# Nanobody design review: thymidine kinase

The target was thymidine kinase from Acetobacteraceae: MTGKERRGELVLITGPMFAGKSAALIAQAAAHGPDALVLKPAFDTRDGAAVIASRDRTRVEALAVADWPDAAAGRTVLVIDEVQFMVPPHYAGDIVADIGRAVAAGARVTVGGLDTDYLRRPFDTITRLSACADRHLVLRARCHICEQLAMWTAKKTETGKRLELGDDDLYEARCEEHWTEPAR

The starting nanobody, numbered sequentially rather than by an antibody scheme: EVQLVESGGGLVQAGGSLRLFCAASGFTFSDYTMAWLRQAPGKRREWVADISDDGSTKYADSVKDRFTISRDNAKNTVSLQMNSLKPEDTAIYFCARALPYVIVKGGPSEVPFDYWGQGTQVTVSS

This is the structural model for those sequences.
């Protein structure tokens, strides 16, 4: 009720795979308890349809979505993981516009996603969210080769797909020195 | 496996002192910022203090000048010396490991954490 005339807040958390983005998002959801609605793209089935999980196996219930859900109406706390997947044809409409409307309505929205793909190309959804975010944190991983801070996702084998579900079987985190293109 | 195990909690009278310890394992401890968080009954978990890999410390205003965070990289431990305790310091205290990050936009605020322990209870009687 007190947020009726006030804009909410958009917090963006980005970084390469293995940087702990899901752990940070789970922590946000847990801090707000049942008031938080957690969304993930329906496209992302890696942890099961209705869950986001951190690497320490902490899990929270999440709503798998392919459009902006009715359940988000009136919510004051939203957490959204893997936003780079929420693009056509996997997401109907415009996730950035949907988030913007929720923030304008007073919601605190925390959004996680990959800033770049495995060839270090920016995801447009992240660039657009960065332009309107109130806060933007960029997480770092540890380089698979040298354990220094890593800002890049590297793909072990070229498959031709920009959006491909996988984990440490397909991807690694790499620092600037050790990043390479995928093997053919 | 990353593990953080807190100890040293207990019951203490107002004005007293306690020292908390956190034993860390499963990672290169010296590379990480470590923190103490606390959660009072019915309240949100709040940040208390952190200590970076280079030894720099930061404190919440509510504990500044009363609490001292320190680390021992040889023993993989983080400590919190708590002096001049008040009943409002009553909480479960958690040791946490910070994620490495850079702030691109906005001011310093919430430090993201990826692991924390099960906590140790501190109770300050009046």
């Amino acid at each position: 009720m007190t947020g009726k005339e006030r804009r909410g807040e958009l917090v963006l958390i980005t970084g390469p795979m293995f940087a702990g983005k899901s752990a940070a998002l789970i922590a946000q959801a847990a801090a707000h308890g049942p008031d938080a609605l957690v969304l993930k793209p329906a496209f992302d089935t890696r942890d099961g349809a209705a869950v986001i999980a951190s690497r320490d196996r902490t899990r929270v219930e999440a709503l798998a979505v392919a459009d902006w859900p009715d359940a988000a109406a009136g919510r004051t706390v939203l957490v959204i993981d893997e936003v780079q997947f929420m693009v056509p044809p996997h997401y109907a409409g415009d996730i950035v516009a949907d988030i913007g409307r929720a923030v304008a309505a007073g919601a605190r929205v925390t959004v996680g996603g990959l800033d770049t793909d495995y060839l270090r190309r920016p995801f447009d959804t992240i660039t657009r969210l960065s332009a309107c975010a109130d806060r933007h944190l960029v997480l770092r991983a540890r380089c698979h080769i040298c354990e220094q801070l890593a800002m890049w996702t590297a793909k072990k084998t070229e498959t031709g797909k920009r959006l491909e579900l996988g984990d440490d079987d397909l991807y690694e985190a790499r620092c600037e020195e050790h990043w390479t293109e995928p093997a053919r | 496996e990353v593990q953080l195990v807190e100890s040293g909690g207990g019951l203490v009278q107002a004005g007293g002192s306690l020292r908390l310890f956190c034993a860390a394992s499963g990672f290169t401890f010296s590379d990480y910022t470590m923190a103490w968080l606390r959660q009072a009954p019915g309240k949100r978990r709040e940040w208390v203090a952190d200590i970076s890999d280079d030894g720099s410390t930061k404190y919440a205003d509510s504990v500044k000048d009363r609490f001292t965070i320190s680390r021992d990289n040889a023993k993989n431990t983080v400590s919190l010396q708590m002096n001049s305790l008040k009943p409002e310091d009553t909480a479960i205290y958690f040791c946490a490991r910070a994620l490495p990050y850079v702030i691109v936009k906005g001011g310093p605020s919430e430090v993201p954490f990826d692991y924390w322990g099960q906590g140790t209870q501190v109770t300050v009687s009046s």

All structures and binding outcomes described here were computed, not measured.

## CDR3 along the target's strand

The first candidate was D31E/P100L/V102I/E110Y. Binder D31 had grazed target R142, P100 and V102 had paired with the backbone of target R140 and V138, and E110 had bonded to target Q28 and R108. The predicted interaction lost strength against the starting design. The backbone pairing survived and E31 formed a salt bridge with target R142, but Y110 traded polar bonds for packing against target I13 and L137. That trade may have been costly, though no mutation was isolated.

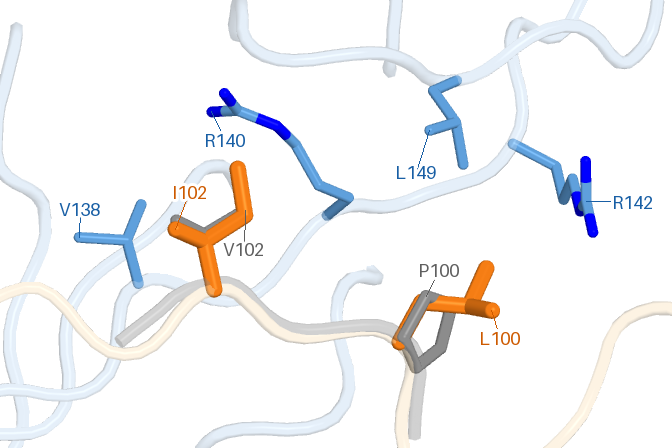
P100L/V102I beside target V138, R140, R142 and L149, with old side chains gray, new ones orange and target residues blue. The close-ups each come from a single predicted structure, whose polar contacts are dashed; the text counts only contacts that most of the models share.

V102Q changed a binder residue whose only steady contact was its backbone hydrogen bond to target V138. The computed binding call was essentially no change, and the starting design stayed. Glutamine kept that bond and added no contact of its own, which probably explained the tie.

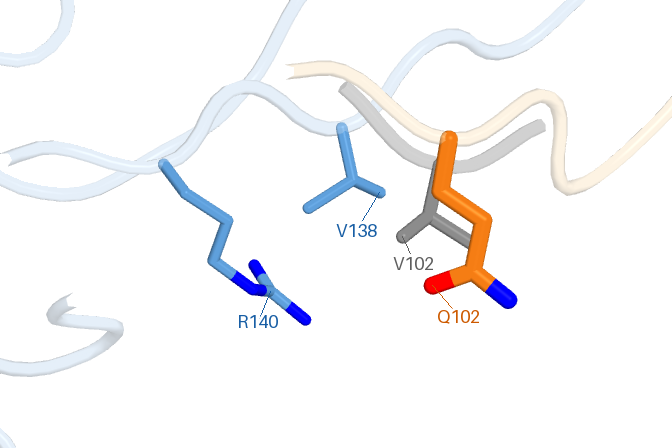
V102Q near target V138 and R140.

K105Y replaced a binder lysine that had hydrogen-bonded to the backbone of target S130, A131, A133 and H136. The result was likely a far poorer binder than the start. No reliable complex emerged. Lysine's charged tip probably suited the carbonyls exposed at the end of the target's helix, an arrangement tyrosine could not reproduce.

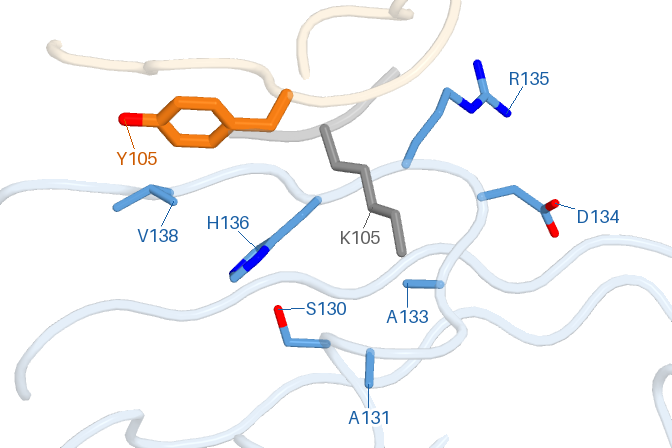
K105Y with target S130, A131, A133 and H136.

D31L/Y101V/E110D/P112D altered binder Y101, which had rested on target L137 and L139, and P112, which had brushed both, along with the acidic residues near target R142 and R108. In the prediction, these mutations hurt binding badly. The binder could not be placed with confidence. A smaller side chain and a new charge beside the leucines were plausible causes, but could not be separated from the other changes.

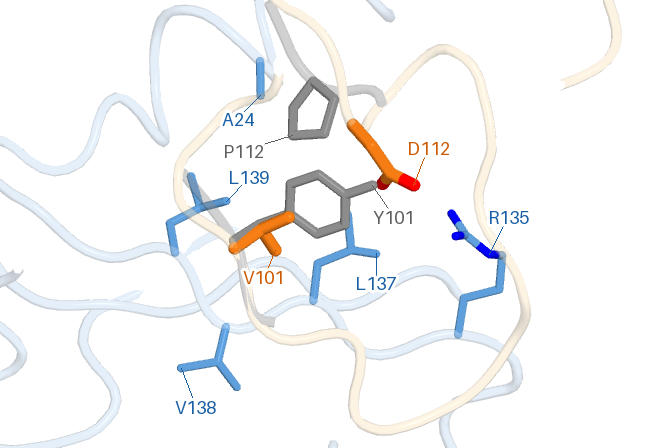
Y101V/P112D near target A24, L137 and L139.

V102E returned to the binder valine paired with the backbone of target V138. With it, the binder's hold was expected to tighten greatly, and this became the best design so far. E102 retained the backbone bond and added a salt bridge to target R140, while binder D114 settled against target A23. Since the similarly sized but neutral glutamine had made no difference, the negative charge was the likely source of the gain.

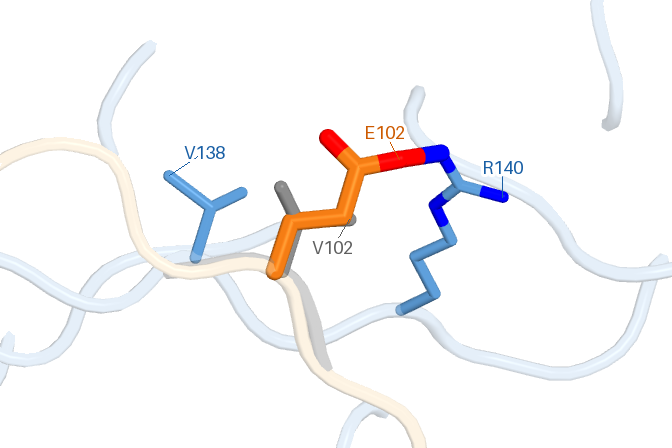
V102E beside target V138 and R140.

## The CDR3 turn and its flanks

V104R/V111A, built on V102E, replaced binder valines that had lain against target H136 and V138, and target V11, I13 and T110, respectively. The modelled interaction was weaker than that of the best design so far. R104 preserved the valine's contacts, but A111 made no steady ones, and salt bridges from binder R44 to target E9 and binder E110 to target R108 disappeared. Those losses may have added up, although neither mutation was tested alone.

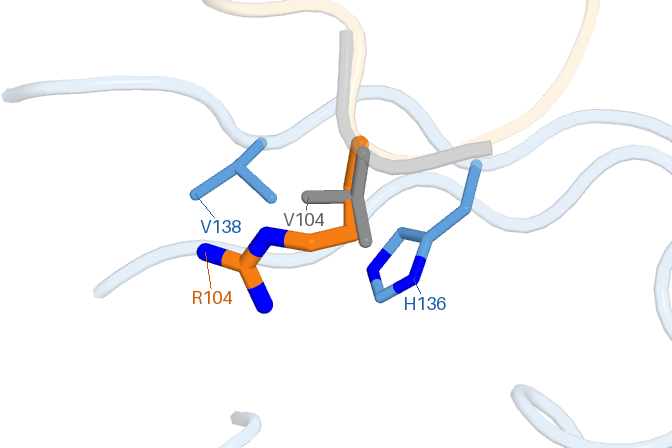
V104R against target H136 and V138.

Next came L99V/E102D/P108R/S109V. Binder L99 had touched target G20 and L139, E102 had bridged to target R140, P108 had bonded through its backbone to target R135, and S109 had contacted target L137. The predicted call was a large loss. D102 kept the salt bridge, but V99 no longer reached target G20, and the new arginine only skimmed target R135. Poorer seating at several points along the loop was a possible reason.

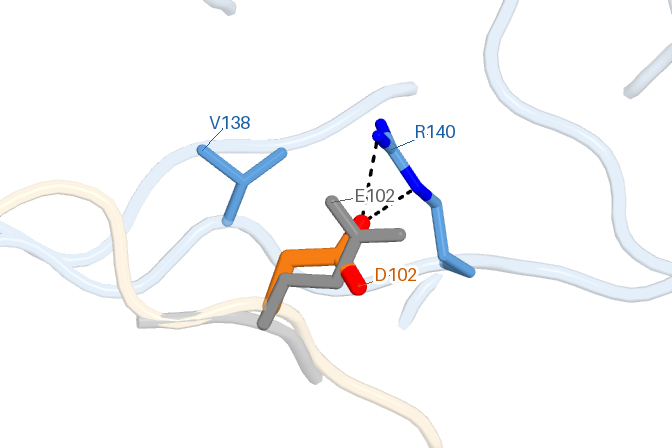
E102D with target V138 and R140.

F113A removed a binder ring that had made only glancing contact with target A24 and A27. This was likely a much poorer binder than the best design so far. Alanine's contacts were similarly faint, so they did not explain the drop. Elsewhere, binder K105 lost its packing against target H136 and P108 its bond to target R135, suggesting that the ring had supported the loop's shape.

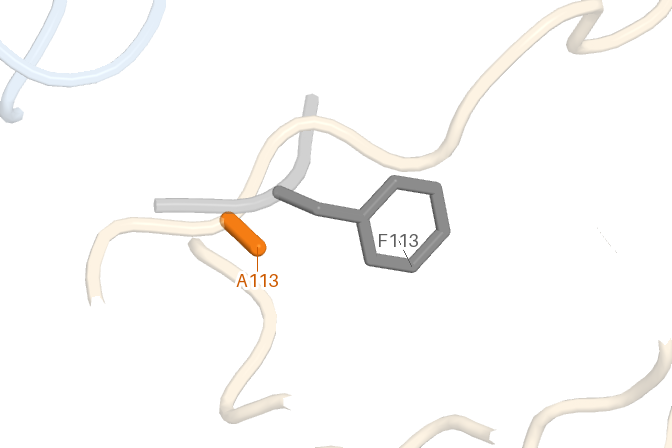
F113A, with no target residue close enough to be drawn.

D31E/K105F/G106R/V111D changed the binder lysine at the target's helix end and the valine on target V11, I13 and T110, plus residues lightly touching target R142, D134 and R135. Evaluated computationally, the combination severely harmed binding. It yielded no dependable bound structure. As with K105Y, an aromatic ring could not replace the lysine's side-chain bonds, though aspartate facing a nonpolar patch may also have contributed.

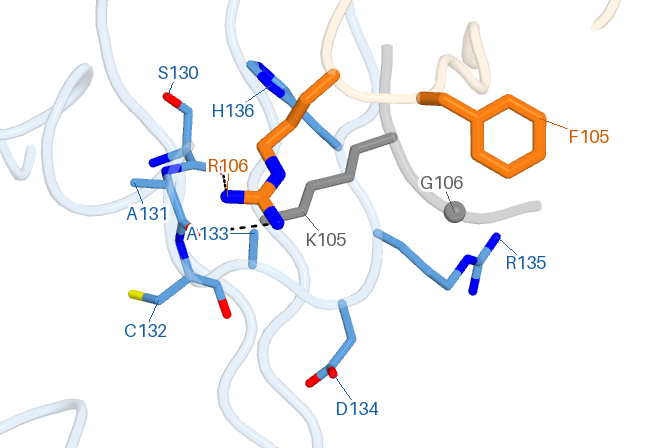
K105F/G106R beside target residues S130 through H136.

V104R/P108R put arginines where the binder had contacted target H136, V138 and R135. With both present, the hold was predicted to loosen sharply, leaving V102E as the best design so far. There was no trustworthy complex from which to read a cause. The result spoke only to this pair within this particular loop sequence.

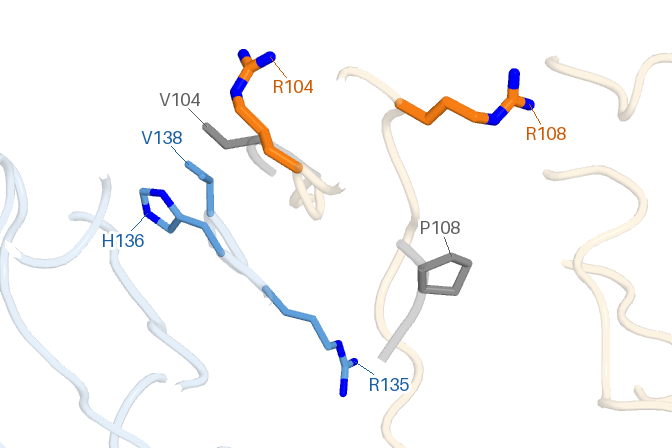
V104R/P108R near target R135, H136 and V138.

L99F/V104R enlarged the binder leucine on target G20 and L139 and again replaced the valine on target H136 and V138. The predicted interaction gained strength, and both mutations were carried forward with V102E. F99 lay against target A19 and G20, while R104 kept the valine's contacts despite approaching the like charge of target R140. The ring's fit over these small loop residues was a plausible reason, since earlier candidates containing V104R had fared worse, but L99F was never tested alone.

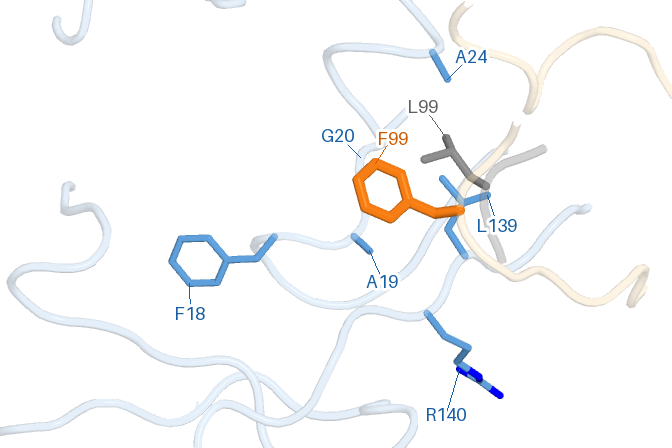
L99F among target F18, A19, G20 and L139.

I103V/G107S shortened the binder isoleucine on target L137 and replaced a glycine whose backbone had bonded to target R135. The computed call was a large loss against the best design so far. V103 still touched target L137, but S107 lacked the glycine's bond, and binder K105 lost its bond to target A131. The turn may have needed glycine's flexibility, although the smaller side chain at 103 could also have mattered.

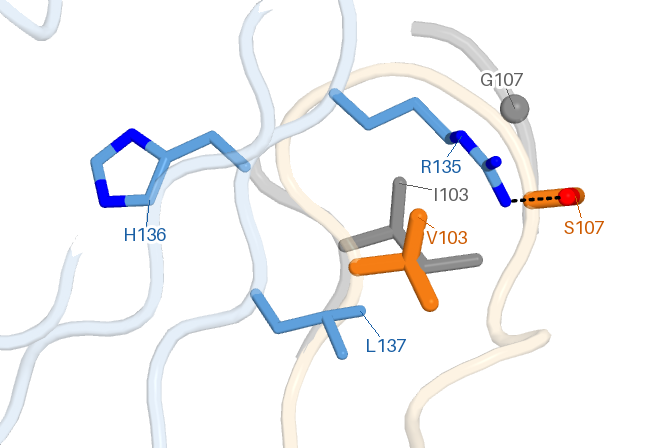
I103V/G107S along target R135, H136 and L137.

## CDR3 between the target's sheet and the A23–Q28 helix

In K58N/P108R/V111A/P112V, binder K58 had made no steady target contact, P108 had bonded to target R135, V111 had covered target V11, I13, T110 and L137, and P112 had touched target L137. The candidate was likely a better binder than the best design so far, and all four mutations were kept. V112 reached both target L137 and L139, binder R108 retained the backbone bond, and A111 made only light contact. Replacing the prolines may have let the loop settle onto the leucines, but no single mutation could be credited. P108R and V111A had both appeared in poorer candidates, so their company evidently mattered.

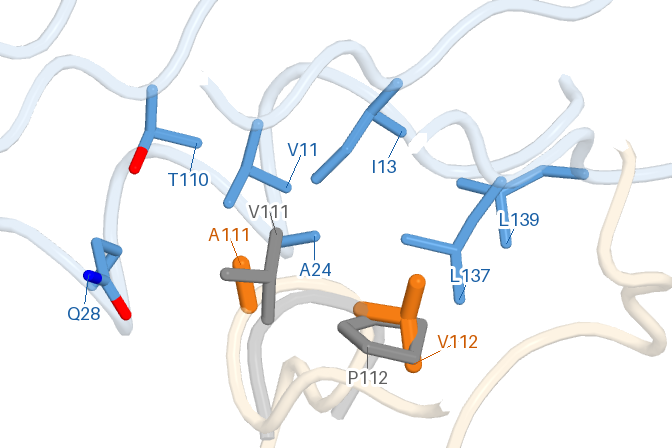
V111A/P112V facing target V11, I13, T110, L137 and L139.

D114Y replaced the binder aspartate resting against target A23 and A24. It was predicted to hurt binding greatly. Y114 kept contact with target A23 alone, and a regained salt bridge between binder E110 and target R108 did not compensate. The bulky ring may have fitted poorly against the helix.

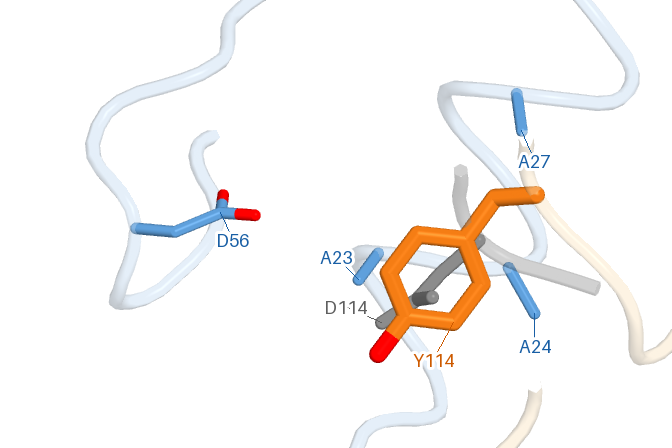
D114Y near target A23, A24, A27 and D56.

Y101V, on its own this time, shrank the binder side chain lying on target L137 and L139. The hold was expected to loosen, and the mutation was dropped. Valine touched the same leucines, and binder W116 gained contact with target A27 and A31, so the contacts alone did not explain the loss. Tyrosine probably covered the nonpolar surface more fully.

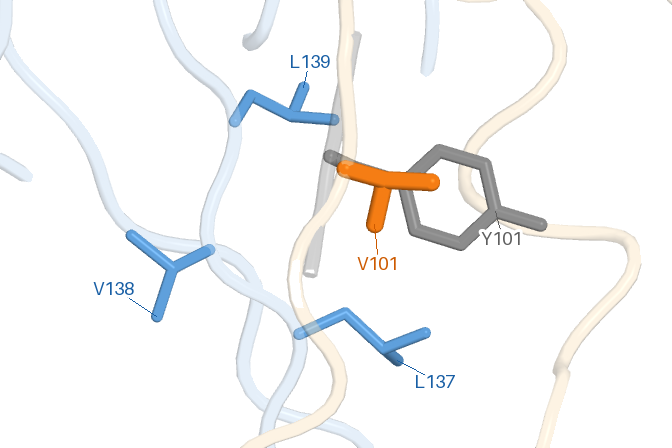
Y101V over target L137, V138 and L139.

## The whole interface

The best design overall carried K58N/L99F/V102E/V104R/P108R/V111A/P112V. It had a confidently modelled interface and was predicted to bind far better than the start.

Its sequence: EVQLVESGGGLVQAGGSLRLFCAASGFTFSDYTMAWLRQAPGKRREWVADISDDGSTNYADSVKDRFTISRDNAKNTVSLQMNSLKPEDTAIYFCARAFPYEIRKGGRSEAVFDYWGQGTQVTVSS

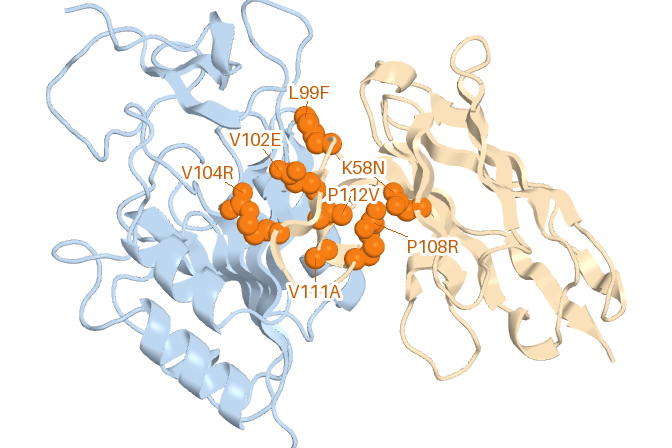
The final complex, with the target pale blue, the binder pale orange and side chains that differ from the start as orange spheres.

The predictions favored a CDR3 whose backbone paired with target H136, V138 and R140. Along it, they favored glutamate at binder position 102 opposite target R140, lysine at 105 for the helix end, and tyrosine at 101 over target L137 and L139. Phenylalanine at 113 appeared to support the loop, and the compact aspartate at 114 suited target A23 and A24. Binder F99 and V112 supplied nonpolar packing, but were favored only within combinations, while arginines at 104 and 108 and alanine at 111 depended on context.

The predictions argued against aromatic rings at binder positions 105 and 114 and against shrinking 101 or 113. Less directly, they discouraged disturbing the I103 and G107 pair or placing acidic side chains at 111 and 112, where the binder faced the target's nonpolar sheet.